Fitting a nanobody to a glutaredoxin domain

An exposed protein strand offers backbone groups that need hydrogen-bond partners, and a binder must supply them while also accommodating the greasy, polar and charged side chains nearby. That is the problem posed by this site on a glutaredoxin domain-containing protein from Candidatus Pacearchaeota. All structures and binding effects here come from prediction, not from laboratory tests.

Target: MKIALYSIPNCIHAEAFKIFLKKNNLPHKEIKINNENIHELRKLSFQDKISILKVTKSHGITIFTGFNEYSLNLNIIEHIKKYNPKIRT

Starting nanobody: QVQLVESGGGSVQAGGSLRLSCAASGYTLSNYNMGWFRQAPGKEREGVAALSTRGGSTYYADSVKGRFTVSLDNAKNTVYLQMNSLKPEDTALYYCAAFPLGVITIDAEAPGAYWGQGTQVTVSA

Here is the predicted structure of the unmutated complex.
């Protein structure tokens, strides 16, 4: 599982993503959005106002537009528990 | 009760086209993001296409890029998958699935809010 955060400056969603990832000991790559790379955010999520989290698994890609803890728990934490039953949180 | 119903499957020769439909009842599609998935006999389910229903963004698996197009008709509460230049390798049971807004995915293991029962597509050589 690979995790990339596309963070918009001063975005409360980006901070919430970081807190969630740190709390759950989930390593990630941060791509800080600026004028040179904002097209990458638009390509992935059809907008440029909200930070996104891109999660790549062997089975495909999931893009979270904005922070939602319930969706992240279901798609990341429950996935980890399913394939690594010895990991306890 | 909320349901997704796929239709438009069938048999076609290689190089042919089909259009699949996913009709929703019990809710409005604009409150979900949608995905198309498929499972061939003896294979794992795989993601085919995803649509952000409010933004119109689309995402495709590499194996179908340039051949398949996902679209939405809000008036009919229906999502379509236009499949062109079909190959025998496209033979599968095709499903649509609805995901929460803020989730766009072609991950076949992503938990969906709702799944259809599937429609069979068979492509002969």
């Amino acid at each position: 599982m690979k995790i990339a955060l596309y963070s918009i400056p001063n975005c409360i969603h980006a901070e919430a993503f970081k807190i969630f990832l740190k709390k759950n000991n989930l390593p990630h790559k941060e791509i800080k959005i600026n004028n040179e790379n904002i097209h990458e955010l638009r390509k992935l999520s059809f907008q440029d106002k909200i930070s996104i989290l891109k999660v790549t698994k062997s089975h495909g890609i999931t893009i979270f537009t904005g922070f939602n803890e319930y969706s992240l728990n279901l798609n990341i934490i429950e996935h980890i528990k399913k394939y690594n039953p010895k990991i306890r949180t | 009760q909320v349901q997704l119903v796929e239709s438009g499957g069938g048999s076609v020769q290689a190089g042919g086209s089909l259009r699949l439909s996913c009709a929703a009842s019990g809710y409005t599609l604009s409150n979900y993001n949608m995905g198309w998935f498929r499972q061939a006999p003896g294979k794992e389910r795989e993601g085919v296409a995803a649509l952000s229903t409010r933004g119109g963004s689309t995402y495709y698996a590499d194996s179908v890029k340039g051949r398949f197009t996902v679209s939405l008709d809000n008036a009919k509460n229906t999502v379509y998958l236009q499949m062109n230049s079909l190959k025998p390798e496209d033979t599968a049971l095709y499903y649509c699935a609805a995901f929460p807004l803020g989730v766009i995915t072609i991950d076949a293991e992503a938990p969906g809010a709702y799944w259809g029962q599937g429609t069979q597509v068979t492509v002969s050589a």

Numbering runs sequentially along each chain, with no antibody scheme. The binder's CDR3 loop lies along a target strand, with binder Gly102, Ile104 and Ile106 pairing backbone to backbone with target Thr65, Ile63 and Ile61. Each mutant is made from the best design so far and compared with it.

Problem: What is the predicted effect on binding of Tyr59 to Leu with Glu109 to Arg?

Solution: Positive, and both edits stay. In CDR2, Leu59 keeps the contact with target Ile63 and adds Ile61, a natural hydrophobic match. In CDR3, Arg109 gives up glutamate's hydrogen bonds to target His59 and Tyr83 but still rests against both and reaches His79. Either edit could be responsible.

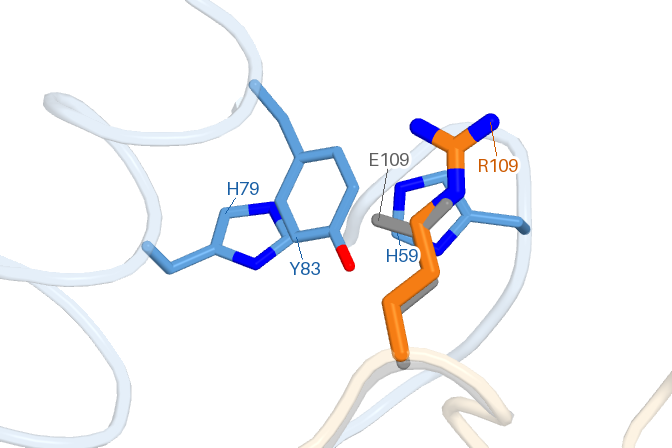
Glu109 to Arg beside target His59, His79 and Tyr83, with the old side chain gray, the new one orange and target residues blue. Each close-up shows one of several predicted models, with close polar atoms joined by dashes; only those that persist from model to model count as bonds in the text.

Problem: Does Ile106 to Phe with Arg109 to Gly help or harm predicted binding?

Solution: It harms it badly. Phe106 keeps the backbone bond but leans on target Gly60 instead of Ile61. Gly109, lacking a side chain, loses target His59, His79 and Tyr83. Both changes could contribute.

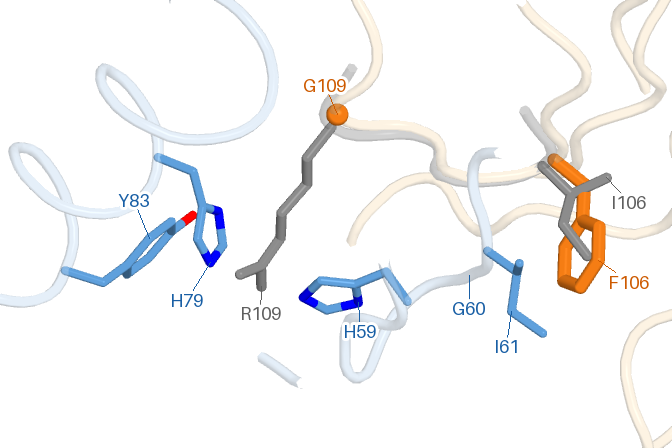
Ile106 to Phe and Arg109 to Gly, with target His59, Gly60, Ile61, His79 and Tyr83.

Problem: If we introduce Val103 to Asn and Thr105 to Ile, should we expect improvement?

Solution: No, expect a steep decline. Val103 touched target Phe64, while Thr105 hydrogen-bonded to target Thr62 and the Ile61 backbone. The mutant cannot be placed reliably, so its contacts are unknown, though both edits reverse the polarity of a side chain at the strand.

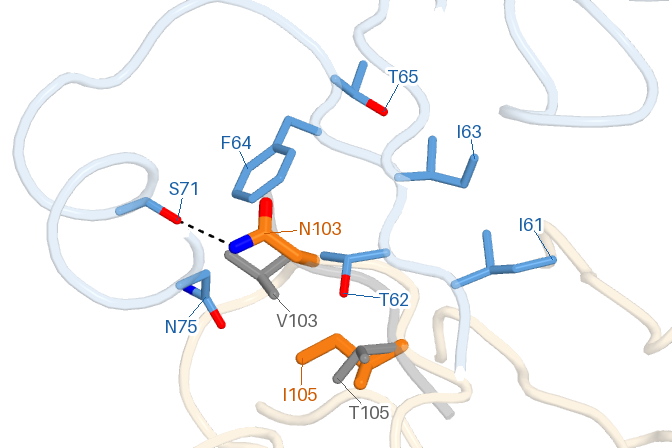
Val103 to Asn and Thr105 to Ile, with target Ile61 through Thr65, Ser71 and Asn75.

Problem: What does Gly102 to Asp do to predicted binding?

Solution: It improves it, and the edit is carried forward. Asp102 preserves the backbone bond to target Thr65, meets Asn68 and hydrogen-bonds to Ser71. A short carboxylate seems well suited to this polar patch.

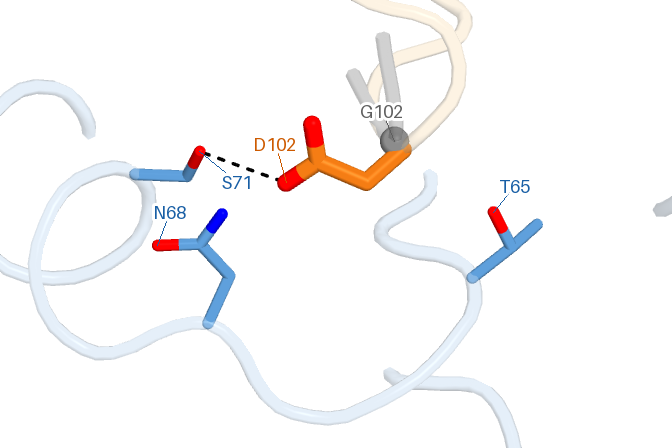
Gly102 to Asp near target Thr65, Asn68 and Ser71.

Problem: Is Asp107 to Asn predicted to help or harm?

Solution: It harms. Asp107 forms a salt bridge with target Lys57, whereas Asn107 only sits against His59 and Gly60. The two side chains are similar in shape, so the missing charge is the likely cause.

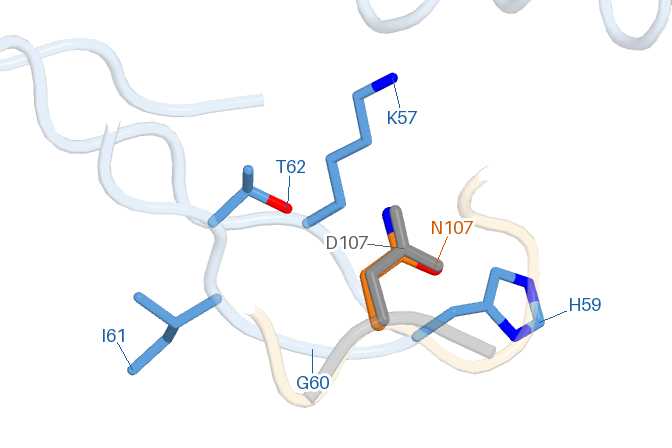
Asp107 to Asn, with target Lys57 and His59 through Thr62.

Problem: Should we expect a better binder from Asp102 to Tyr?

Solution: No, expect a much worse one. Tyr102 retains the backbone bond to target Thr65 and the contact with Asn68, but loses the hydrogen bond to Ser71. The ring is probably a poor fit where a compact acceptor served.

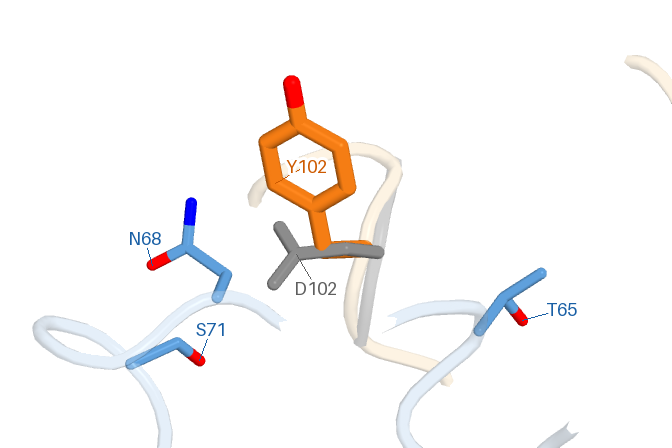
Asp102 to Tyr near target Thr65, Asn68 and Ser71.

Problem: How do Thr105 to Ser and Arg109 to Ser together affect predicted binding?

Solution: Negatively. Ser105 still bonds to target Thr62, but no longer to the Ile61 backbone. Arg109 lay against target His59, His79 and Tyr83, here with a hydrogen bond to His59, while Ser109 merely grazes Lys57 and His79. Binder Asp107 gains some contact with Lys57. The edits' separate costs are unknown.

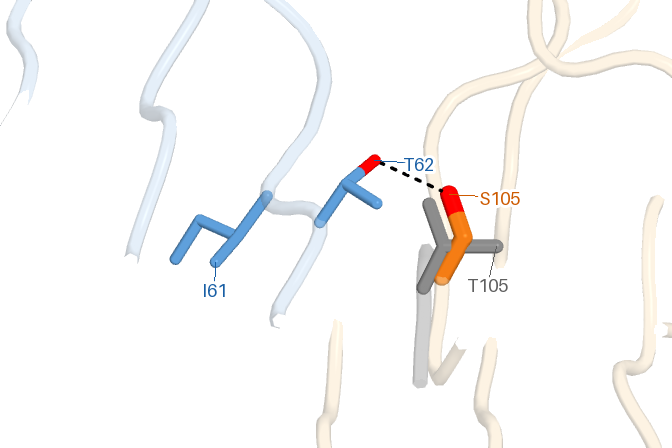
Thr105 to Ser beside target Ile61 and Thr62.

Problem: Does Val103 to Ala help or hurt in the prediction?

Solution: Neither, really, so valine stays. Alanine still touches target Phe64, suggesting that a small nonpolar group is enough. Elsewhere, binder Asp102 gains a hydrogen bond to target Asn68, and binder Pro111 loses touch with Asn75.

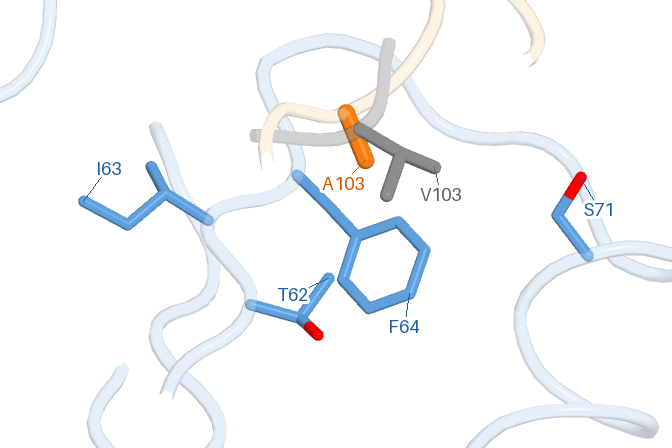
Val103 to Ala, with target Thr62, Ile63, Phe64 and Ser71.

Problem: With Thr105 to Arg, should we expect a gain?

Solution: No, expect a large loss. Arginine remains against target Thr62 and finds a hydrogen bond to Asn75, but forfeits those to Thr62 and the Ile61 backbone. A more distant bond apparently cannot replace threonine's close ones.

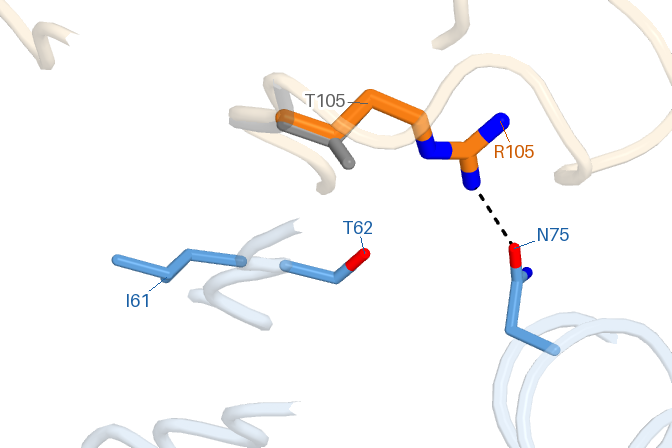
Thr105 to Arg, with target Ile61, Thr62 and Asn75.

Problem: What is the predicted effect of Asp107 to Leu?

Solution: Strongly negative. Leucine touches target Lys57 and Gly60 but cannot form the salt bridge. Binder Ser57 also loses target Ser45, and Arg109 loses contact with His59. As with asparagine, removing the charge appears costly, and a greasy group beside lysine may make matters worse.

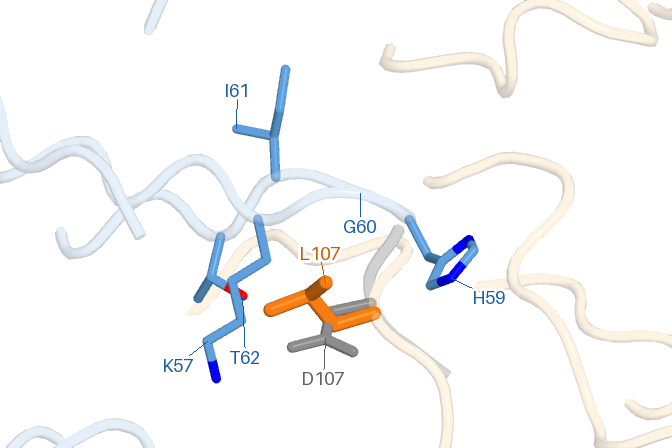
Asp107 to Leu, with target Lys57 and His59 through Thr62.

Problem: Does Pro111 to Thr help or harm modelled binding?

Solution: Neither, and proline remains. Its contacts with the target helix at Leu74 and Asn75 give way to a backbone hydrogen bond to Asn75. Binder Ser57 loses target Ser45, and Ile106 no longer nestles against Ile61. The gains and losses may roughly cancel.

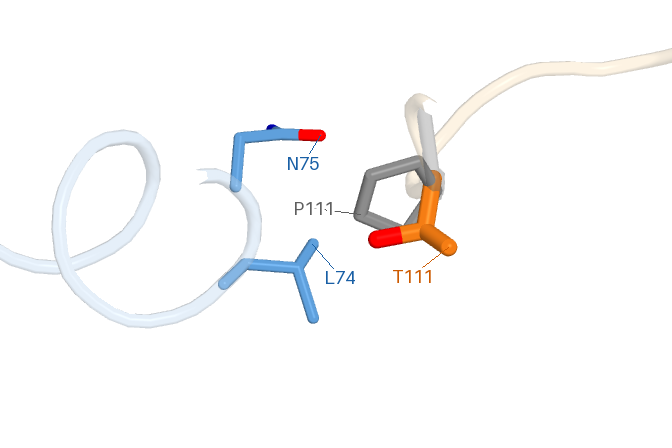
Pro111 to Thr beside target Leu74 and Asn75.

Problem: If we introduce Thr105 to Ile alone, should we expect improvement?

Solution: No, expect a sharp decline. Isoleucine is branched like threonine and still touches target Thr62, but has no hydroxyl to bond with Thr62 or the Ile61 backbone. Binder Ser57 gains contact with target Phe46, to little avail. This edit could have been enough to sink the earlier mutant that paired it with Asn103.

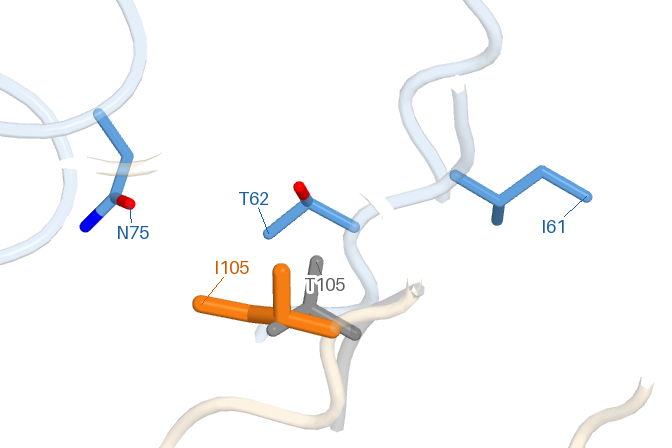
Thr105 to Ile, with target Ile61, Thr62 and Asn75.

Problem: What effect is predicted for Pro111 to Phe?

Solution: Neutral, so proline stays again. The ring spreads over target Leu74, Glu78, His79, Lys82 and Tyr83, and backbone hydrogen bonds appear from binder 111 to Asn75 and from Arg109 to His79. The contacts do not explain why this brings no gain.

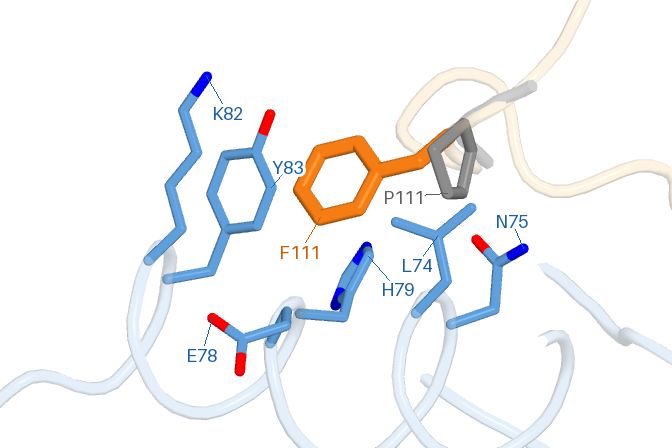
Pro111 to Phe, with target Leu74, Asn75, Glu78, His79, Lys82 and Tyr83.

Problem: Is Asp102 to Lys expected to help or harm?

Solution: It harms. The backbone bond to target Thr65 survives, but the contacts with Asn68 and Ser71 vanish. Like tyrosine, lysine is longer than aspartate and misses Ser71, which suggests that this hydrogen bond matters.

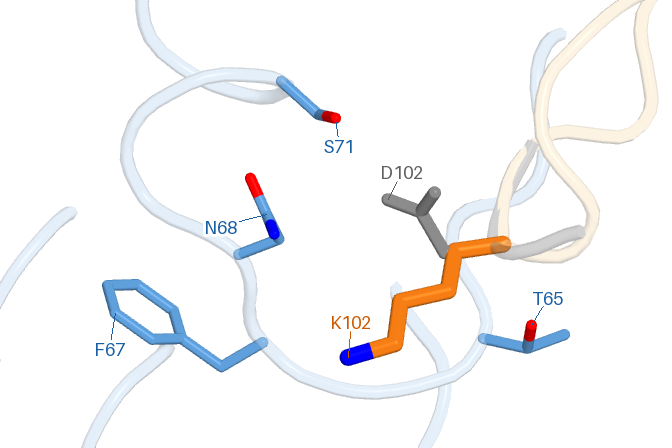
Asp102 to Lys, with target Thr65, Phe67, Asn68 and Ser71.

Problem: Should we expect Val103 to Tyr with Ile106 to Met to improve the binder?

Solution: No, expect a decline. Tyr103 extends beyond target Phe64 to Thr62, Ser71 and Asn75. Met106 keeps its backbone bond but loses isoleucine's fit against target Gly60 and Ile61, and binder Ser57 loses Ser45. Crowding at 103 or looseness at 106 could be to blame.

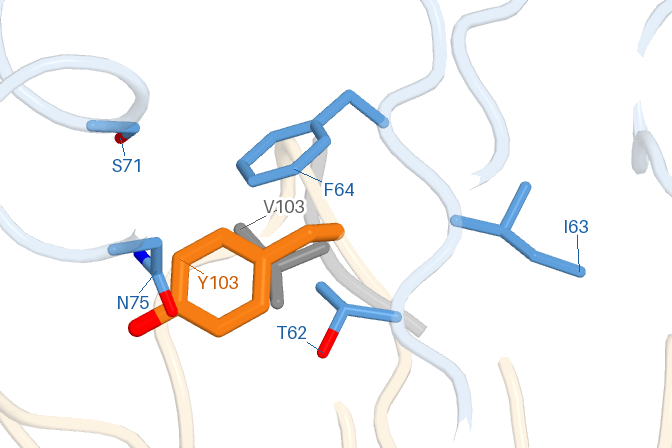
Val103 to Tyr, with target Thr62, Ile63, Phe64, Ser71 and Asn75.

Problem: How does Gly55 to Tyr affect predicted binding?

Solution: Positively, and the edit is kept. This CDR2 glycine only brushed target Phe46. Tyrosine rests against Gln47, and binder Ser57 gains contact with Phe46. The ring plausibly covers loop surface that glycine left unused.

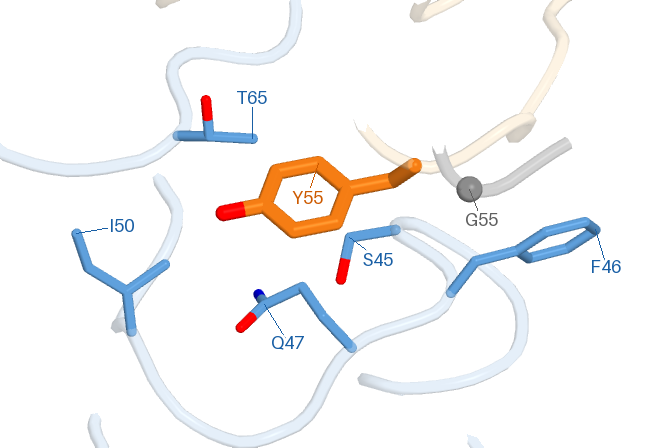
Gly55 to Tyr, with target Ser45, Phe46, Gln47, Ile50 and Thr65.

The best design overall carries Tyr55, Leu59, Asp102 and Arg109. It is predicted to bind far better than the start, with a confidently modelled interface.

Final nanobody: QVQLVESGGGSVQAGGSLRLSCAASGYTLSNYNMGWFRQAPGKEREGVAALSTRYGSTLYADSVKGRFTVSLDNAKNTVYLQMNSLKPEDTALYYCAAFPLDVITIDARAPGAYWGQGTQVTVSA

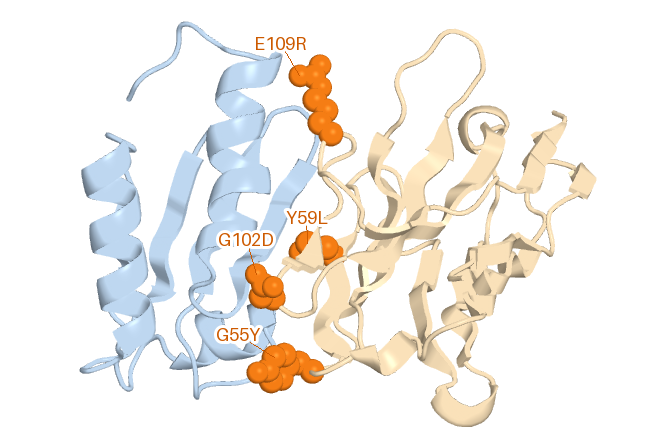
The final complex, with the target pale blue, the binder pale orange and side chains that differ from the start as orange spheres.

The predictions favor a CDR3 that pairs with the target strand through binder positions 102, 104 and 106, supported by short, precise polar groups: Asp102 for target Ser71, Thr105 for target Thr62 and the Ile61 backbone, and Asp107 for target Lys57. They disfavor long or bulky replacements at 102 and 105, losing the hydroxyl at 105, and neutralizing 107.

Around that core, they favor binder Tyr55 against target Gln47. Binder Leu59 and Ile106 by target Ile61, and Arg109 across target His59, His79 and Tyr83, are worth keeping, though these positions were only edited in pairs. A small nonpolar side chain suffices at binder 103, and 111 tolerates variety, but extra contact there brings no predicted reward.